Designing a minibinder for an OmpH family outer membrane protein

This site poses a problem of mixed chemistry: along a mostly helical surface, greasy and aromatic side chains lie among charged groups and amides. A binder has to cover the nonpolar patches while offering partners to any polar groups it takes away from water. The target is an OmpH family outer membrane protein from Hymenobacteraceae, possibly just one domain of it. All structures and binding effects here are computed, and none has been tested by experiment.

Target sequence: MLLLSLFLVSNLSQAQTPITQVHKAADKLTREMVSVLQLNEADAVQLYKYNRERFTKLATLQQQAAQLTQRQEDLKRSQLEQEYHERIFRILNAQQYVQYKRFKESRREFTQPTQVMASLGR

Starting binder, 94 residues: FIIIIFIIAIINIIENVKAIIRLRRKLQNLRRLLEELRREREEREEEPEEEEPEEEEEEDEEAEAEIEIEIQQDYQLLKQYRQQLIFQIIILLL

The binder's first helix runs past target Arg71, Leu75, Gln82, Glu86 and Phe89 toward Ala94. Its second helix faces target Gln95, Val98, Lys101 and Arg102, and both helices reach Tyr97. Each variant is built on the running best and compared with it, beginning with the starting design.

Q: What does R25N/N29I/I67F do?

A: It comes out behind in the prediction and is dropped. In the first helix, Arg25 originally forms a salt bridge with target Glu86 and Asn29 rests on target Phe89. In the second, Ile67 lies against target Ala94 and Val98. The variant yields no reliable complex, so its contacts are unknown. Lost charge pairing or crowding by the new ring could be responsible.

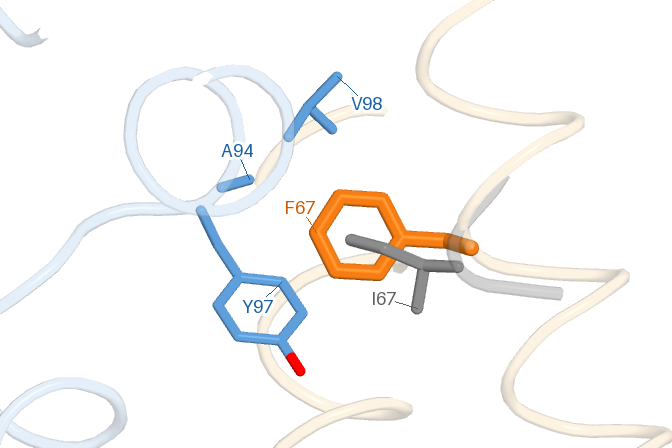
I67F near target Ala94, Tyr97 and Val98, with the old side chain in gray, the new one in orange and target residues in blue. Throughout, dashed lines are the polar contacts of just the one model drawn; the text counts only contacts that most of the models share.

Q: How does R22F/R25K/E59Q fare?

A: These changes are predicted to boost binding, and the variant becomes the running best. Phe22 leans on target Gln82 as the arginine did, plausibly offering a firmer, flatter surface. Lys25 keeps the positive charge but only grazes target Glu86, while Gln59, in the second helix, gives up a faint contact with target Gln95. The contacts alone do not explain the gain.

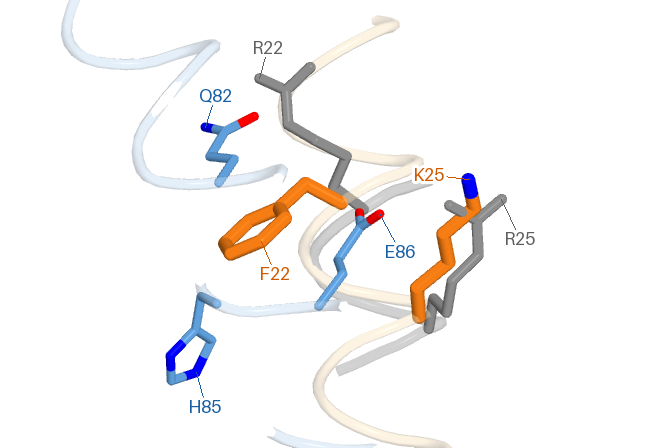
R22F and R25K beside target Gln82, His85 and Glu86.

Q: What happens with K18M/L37D, both in the first helix?

A: The pair comes out ahead in the prediction and is carried forward. Lys18 has no lasting contact, whereas Met18 settles on target Leu75, a natural partner for a flexible nonpolar chain. Asp37 stays against target Ala94 and adds a hydrogen bond to Gln95. Elsewhere, binder Ile67 gains target Tyr97 and binder Leu33 loses Ala94. Either change could account for the gain.

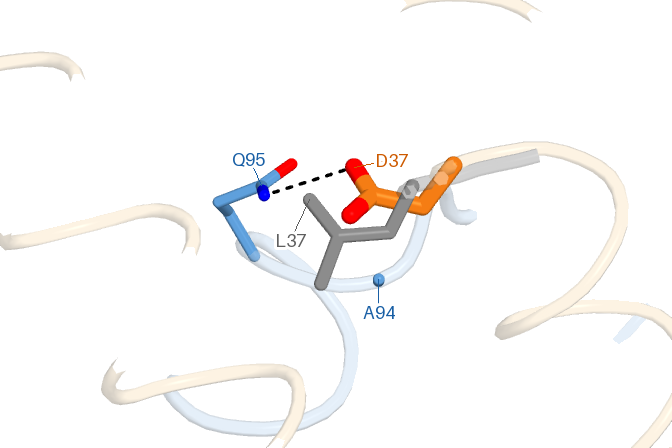
L37D with target Ala94 and Gln95.

Q: Where does E15D/L33A/F87L land?

A: Far behind in the prediction, with no dependable bound structure, so it is discarded. In the running best, Glu15 pairs with target Arg71, Leu33 nestles against target Phe89, Asn93 and Tyr97, and Phe87, in the second helix, has no regular partner on the target. Alanine would leave much of the leucine's space empty, which is a plausible but unproven cause.

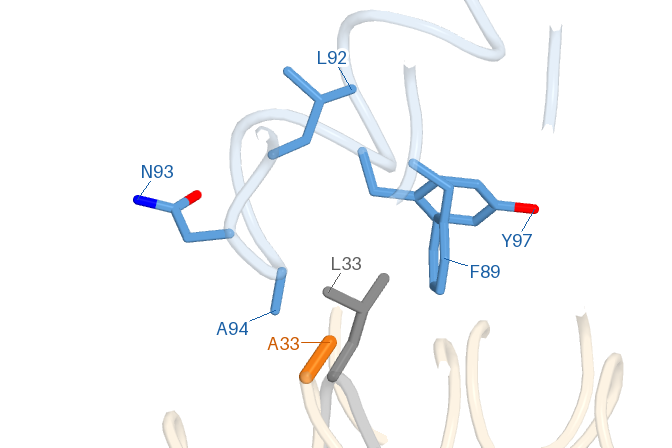
L33A amid target Phe89, Leu92, Asn93, Ala94 and Tyr97.

Q: What is the effect of F22V/R32L/A63G?

A: It is predicted to diminish binding sharply and is not kept. The changes remove the Phe22 ring from target Gln82, the Arg32 hydrogen bond to the backbone of target Phe89, and the Ala63 methyl from target Gln95. Glycine may also loosen the second helix. No trustworthy complex emerges to show which loss matters.

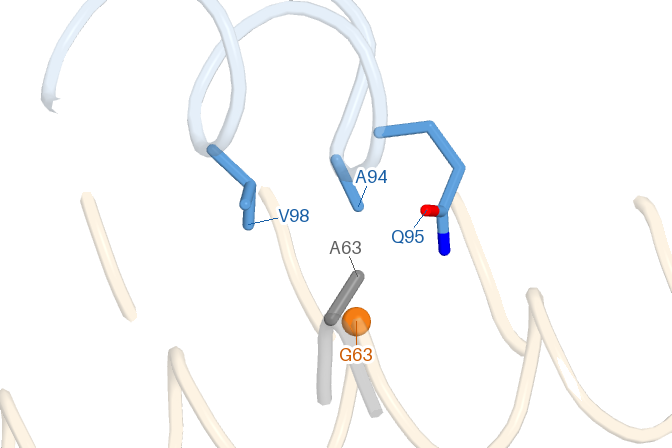
A63G near target Ala94, Gln95 and Val98.

Q: How does N29S/R32I/E62L compare?

A: This variant falls behind in the prediction, and the running best stands. Ser29 still touches target Phe89, but Ile32 has no side-chain donor to replace the arginine's bond to that residue's backbone. Binder position 62 makes no steady contact before or after. Binder Leu33 also slips off Phe89, and Asp37 loses its bond to target Gln95, suggesting a less snug fit along this stretch.

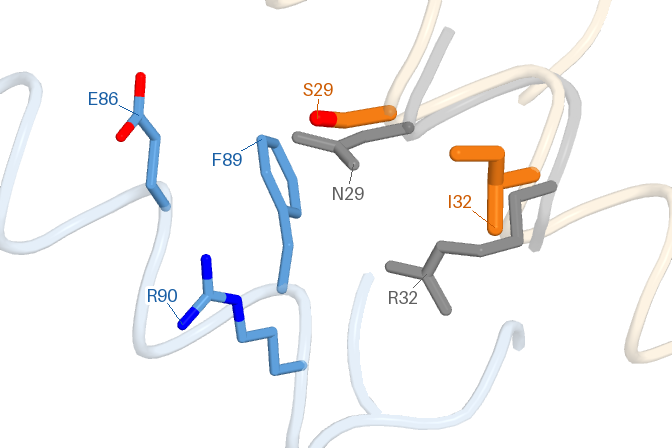
N29S and R32I beside target Glu86, Phe89 and Arg90.

Q: What comes of I11Y/D37L/E47R?

A: Predicted binding is essentially unchanged, and the variant is set aside. Tyr11, early in the first helix, only brushes target Arg71, as the isoleucine did. Loop position 47 stays clear of the target. Leu37 keeps target Ala94 but cannot hydrogen-bond to Gln95. Binder Leu33 regains Ala94 and the Gln59 backbone bonds to Gln95, perhaps offsetting contacts lost by binder Ala63 and Ile67.

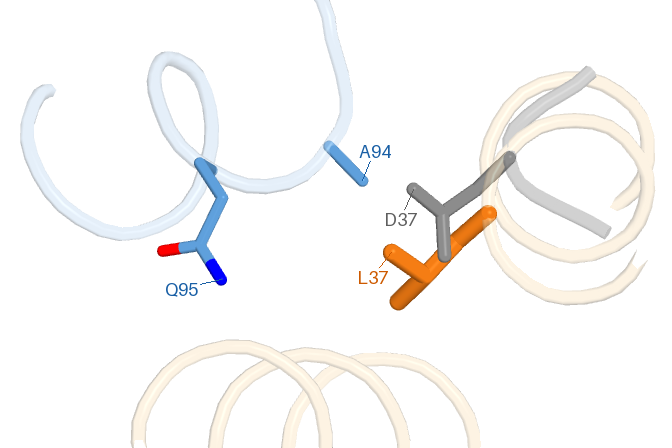
D37L with target Ala94 and Gln95.

Q: What does E15D do alone?

A: It comes out level in the prediction and is not adopted. The shorter acid still forms the salt bridge with target Arg71, although binder Asn12 loses its hydrogen bond there. Either acid seems to serve, which shifts suspicion for the E15D/L33A/F87L result toward the other two changes.

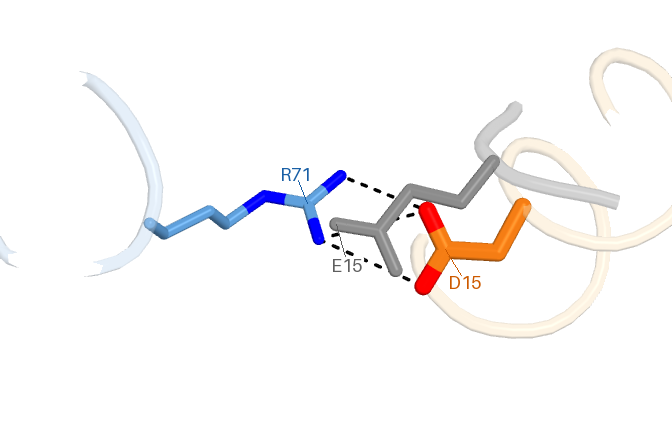
E15D facing target Arg71.

Q: What about I11Y/N29F?

A: The prediction puts it behind, so it is dropped. Tyr11 now lies against target Arg71, Gln72 and Leu75 and hydrogen-bonds to Gln72. Phe29 reaches target Tyr97 as well as Phe89, and binder Ile14, Met18 and Phe22 gain contacts too. However, binder Leu30, Arg32 and Leu33 all lose hold of Phe89. Added contacts can come at their neighbors' expense, though that trade may not be the cause here.

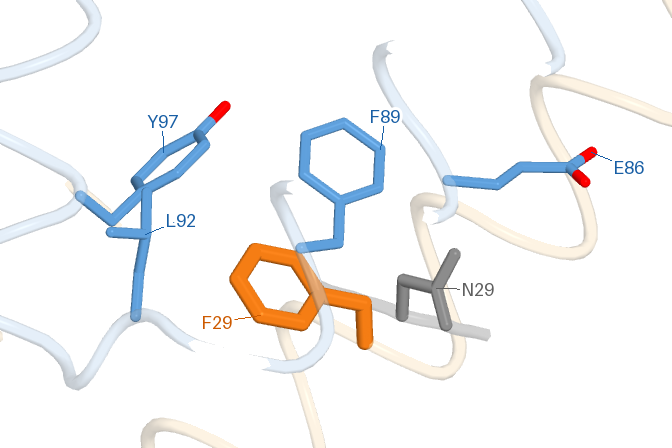
N29F among target Glu86, Phe89, Leu92 and Tyr97.

Q: How does E15N/M18S/I67H turn out?

A: Binding is predicted to diminish greatly, and the variant is abandoned without a credible bound structure. Asn15 lacks the charge that paired with target Arg71. Ser18 is small and polar where methionine covered target Leu75. His67 brings a polar ring to the spot where isoleucine met target Ala94, Tyr97 and Val98. Each is a plausible mismatch, but their effects cannot be separated.

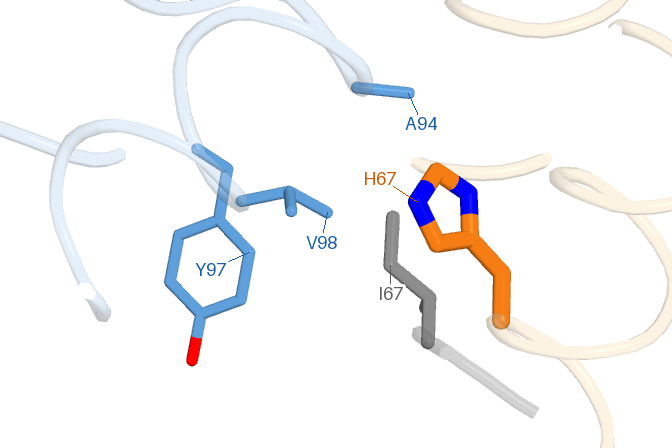
I67H laid onto the earlier design's pose, with target Ala94, Tyr97 and Val98.

Q: What does N29F/D37L/E70D bring?

A: It comes out ahead in the prediction and takes over as the running best. Phe29 again spans target Phe89 and Tyr97, placing a ring among rings. Leu37 stays on target Ala94 without the bond to Gln95. In the second helix, Asp70 preserves the glutamate's hydrogen bond to target Tyr97 and salt bridge with Lys101. Binder Glu15 gains target Leu75, and Phe22 spreads onto target His85 and Glu86.

Binder Leu30 and Leu33 again lose Phe89, so that loss alone cannot explain the I11Y/N29F result. The value of Phe29 seems to depend on the changes that accompany it.

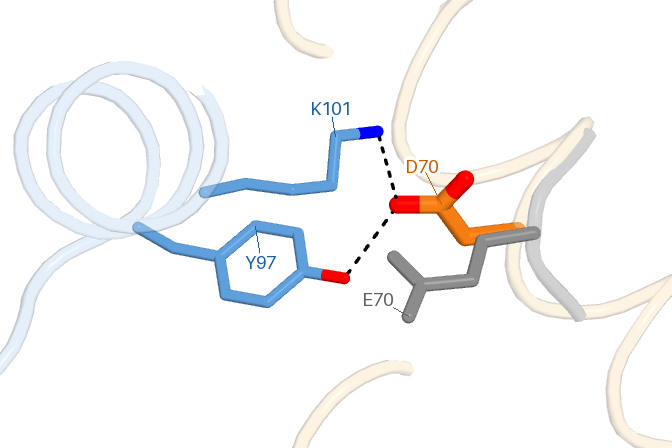
E70D beside target Tyr97 and Lys101.

Q: What is the result of A19N, in the first helix?

A: This single change is predicted to boost binding and joins the running best. Alanine scarcely reaches target Gln82, while asparagine hydrogen-bonds to it. Amides can both donate and accept hydrogen bonds, so the pairing is a likely source of the gain.

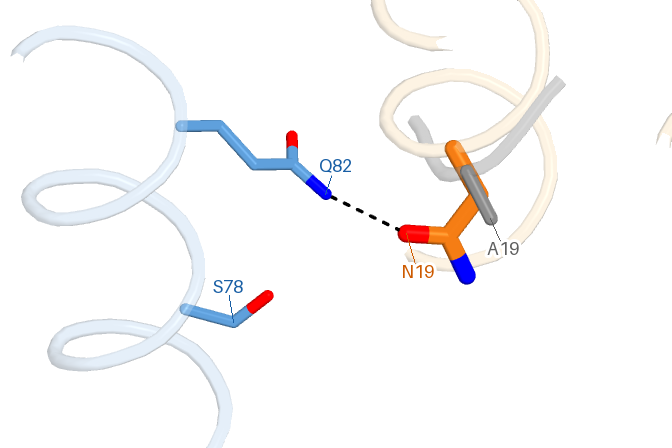
A19N near target Ser78 and Gln82.

Q: How does I11Y perform by itself?

A: The prediction shows no real difference, and isoleucine stays. Ile11 now rests on target Arg71, whereas tyrosine lies against target Gln72 and Leu75 and hydrogen-bonds to Gln72. It appears to exchange one modest foothold for another.

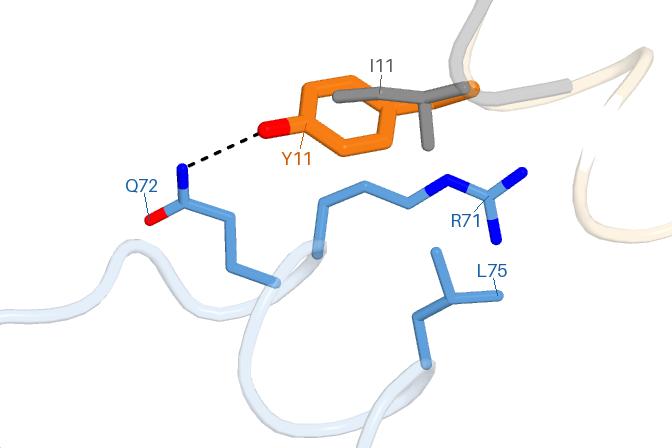
I11Y with target Arg71, Gln72 and Leu75.

Q: What follows from I8E/I86A?

A: Predicted binding holds steady, and neither change is kept. Binder Ile8 has no lasting contact, and glutamate there only skims target Arg71, probably too loosely for the opposite charges to help. Binder position 86, in the second helix, stays out of the interface with either side chain.

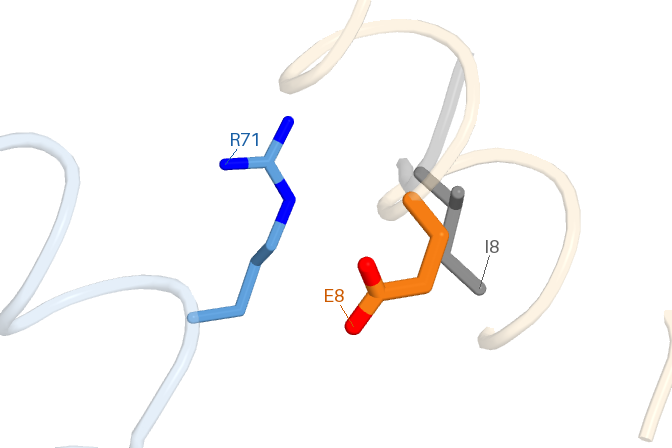
I8E near target Arg71.

Q: What does E66I do in the second helix?

A: It ties with the running best in the prediction and is left out. Isoleucine keeps the contact with target Val98 but gives up the glutamate's salt bridges to Lys101 and Arg102. Binder Glu62 steps in to pair with Arg102, which may cushion the loss.

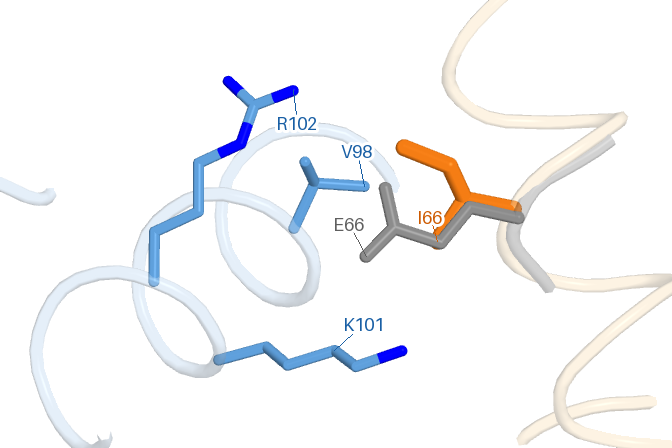
E66I with target Val98, Lys101 and Arg102.

Q: How does I11Y/L33A/E56Q fare?

A: It comes out far behind in the prediction, gives no reliable complex and is discarded. I11Y alone makes little difference, and Glu56, in the second helix, has no steady target contact. That points to Leu33, which fills the space beside target Asn93, Ala94 and Tyr97. Both variants containing L33A fare very poorly in the models, although it is never tried alone.

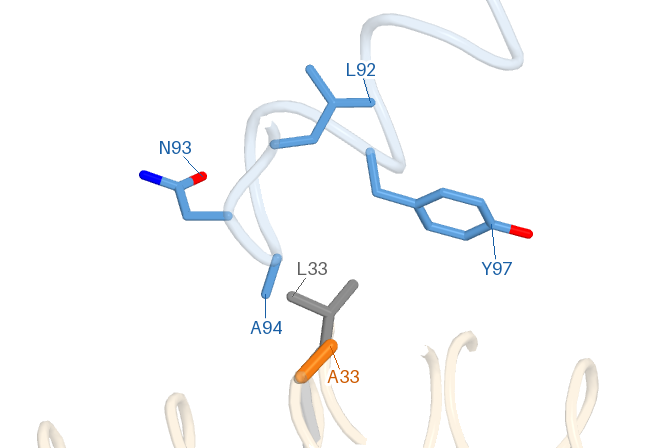
L33A laid onto the earlier design's pose, with target Leu92, Asn93, Ala94 and Tyr97.

The overall best is the design that follows A19N. It carries K18M/A19N/R22F/R25K/N29F/E59Q/E70D, with position 37 back at its original leucine. Its interface is modeled with confidence, and it comes out far ahead of the start in the prediction.

Final binder: FIIIIFIIAIINIIENVMNIIFLRKKLQFLRRLLEELRREREEREEEPEEEEPEEEEEQDEEAEAEIEIDIQQDYQLLKQYRQQLIFQIIILLL

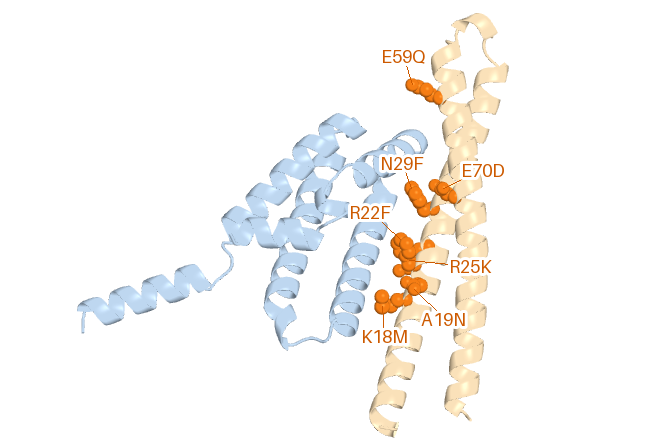
The whole final complex, with the target in pale blue, the binder in pale orange and side chains that differ from the start as orange spheres.

The predictions favor a nonpolar strip on the binder: Met18 on target Leu75, Phe22 across target Gln82 to Phe89, Phe29 against target Phe89 and Tyr97 in the right company, and Leu30, Leu33 and Ile67 gathered around target Tyr97. Most of this support comes from combined changes. The clearest single gain is the amide of Asn19 facing target Gln82.

Around that strip, the models favor matching polar partners: either acid at binder position 15 for target Arg71, a positive side chain at 25 for target Glu86, and an acid at 70 for target Tyr97 and Lys101. Binder positions 11, 37 and 66 appear more forgiving. Above all, the predictions argue against shrinking Leu33, and more tentatively against shrinking Met18 or Phe22, placing glycine at 63, making position 32 nonpolar or replacing Ile67 with a ring.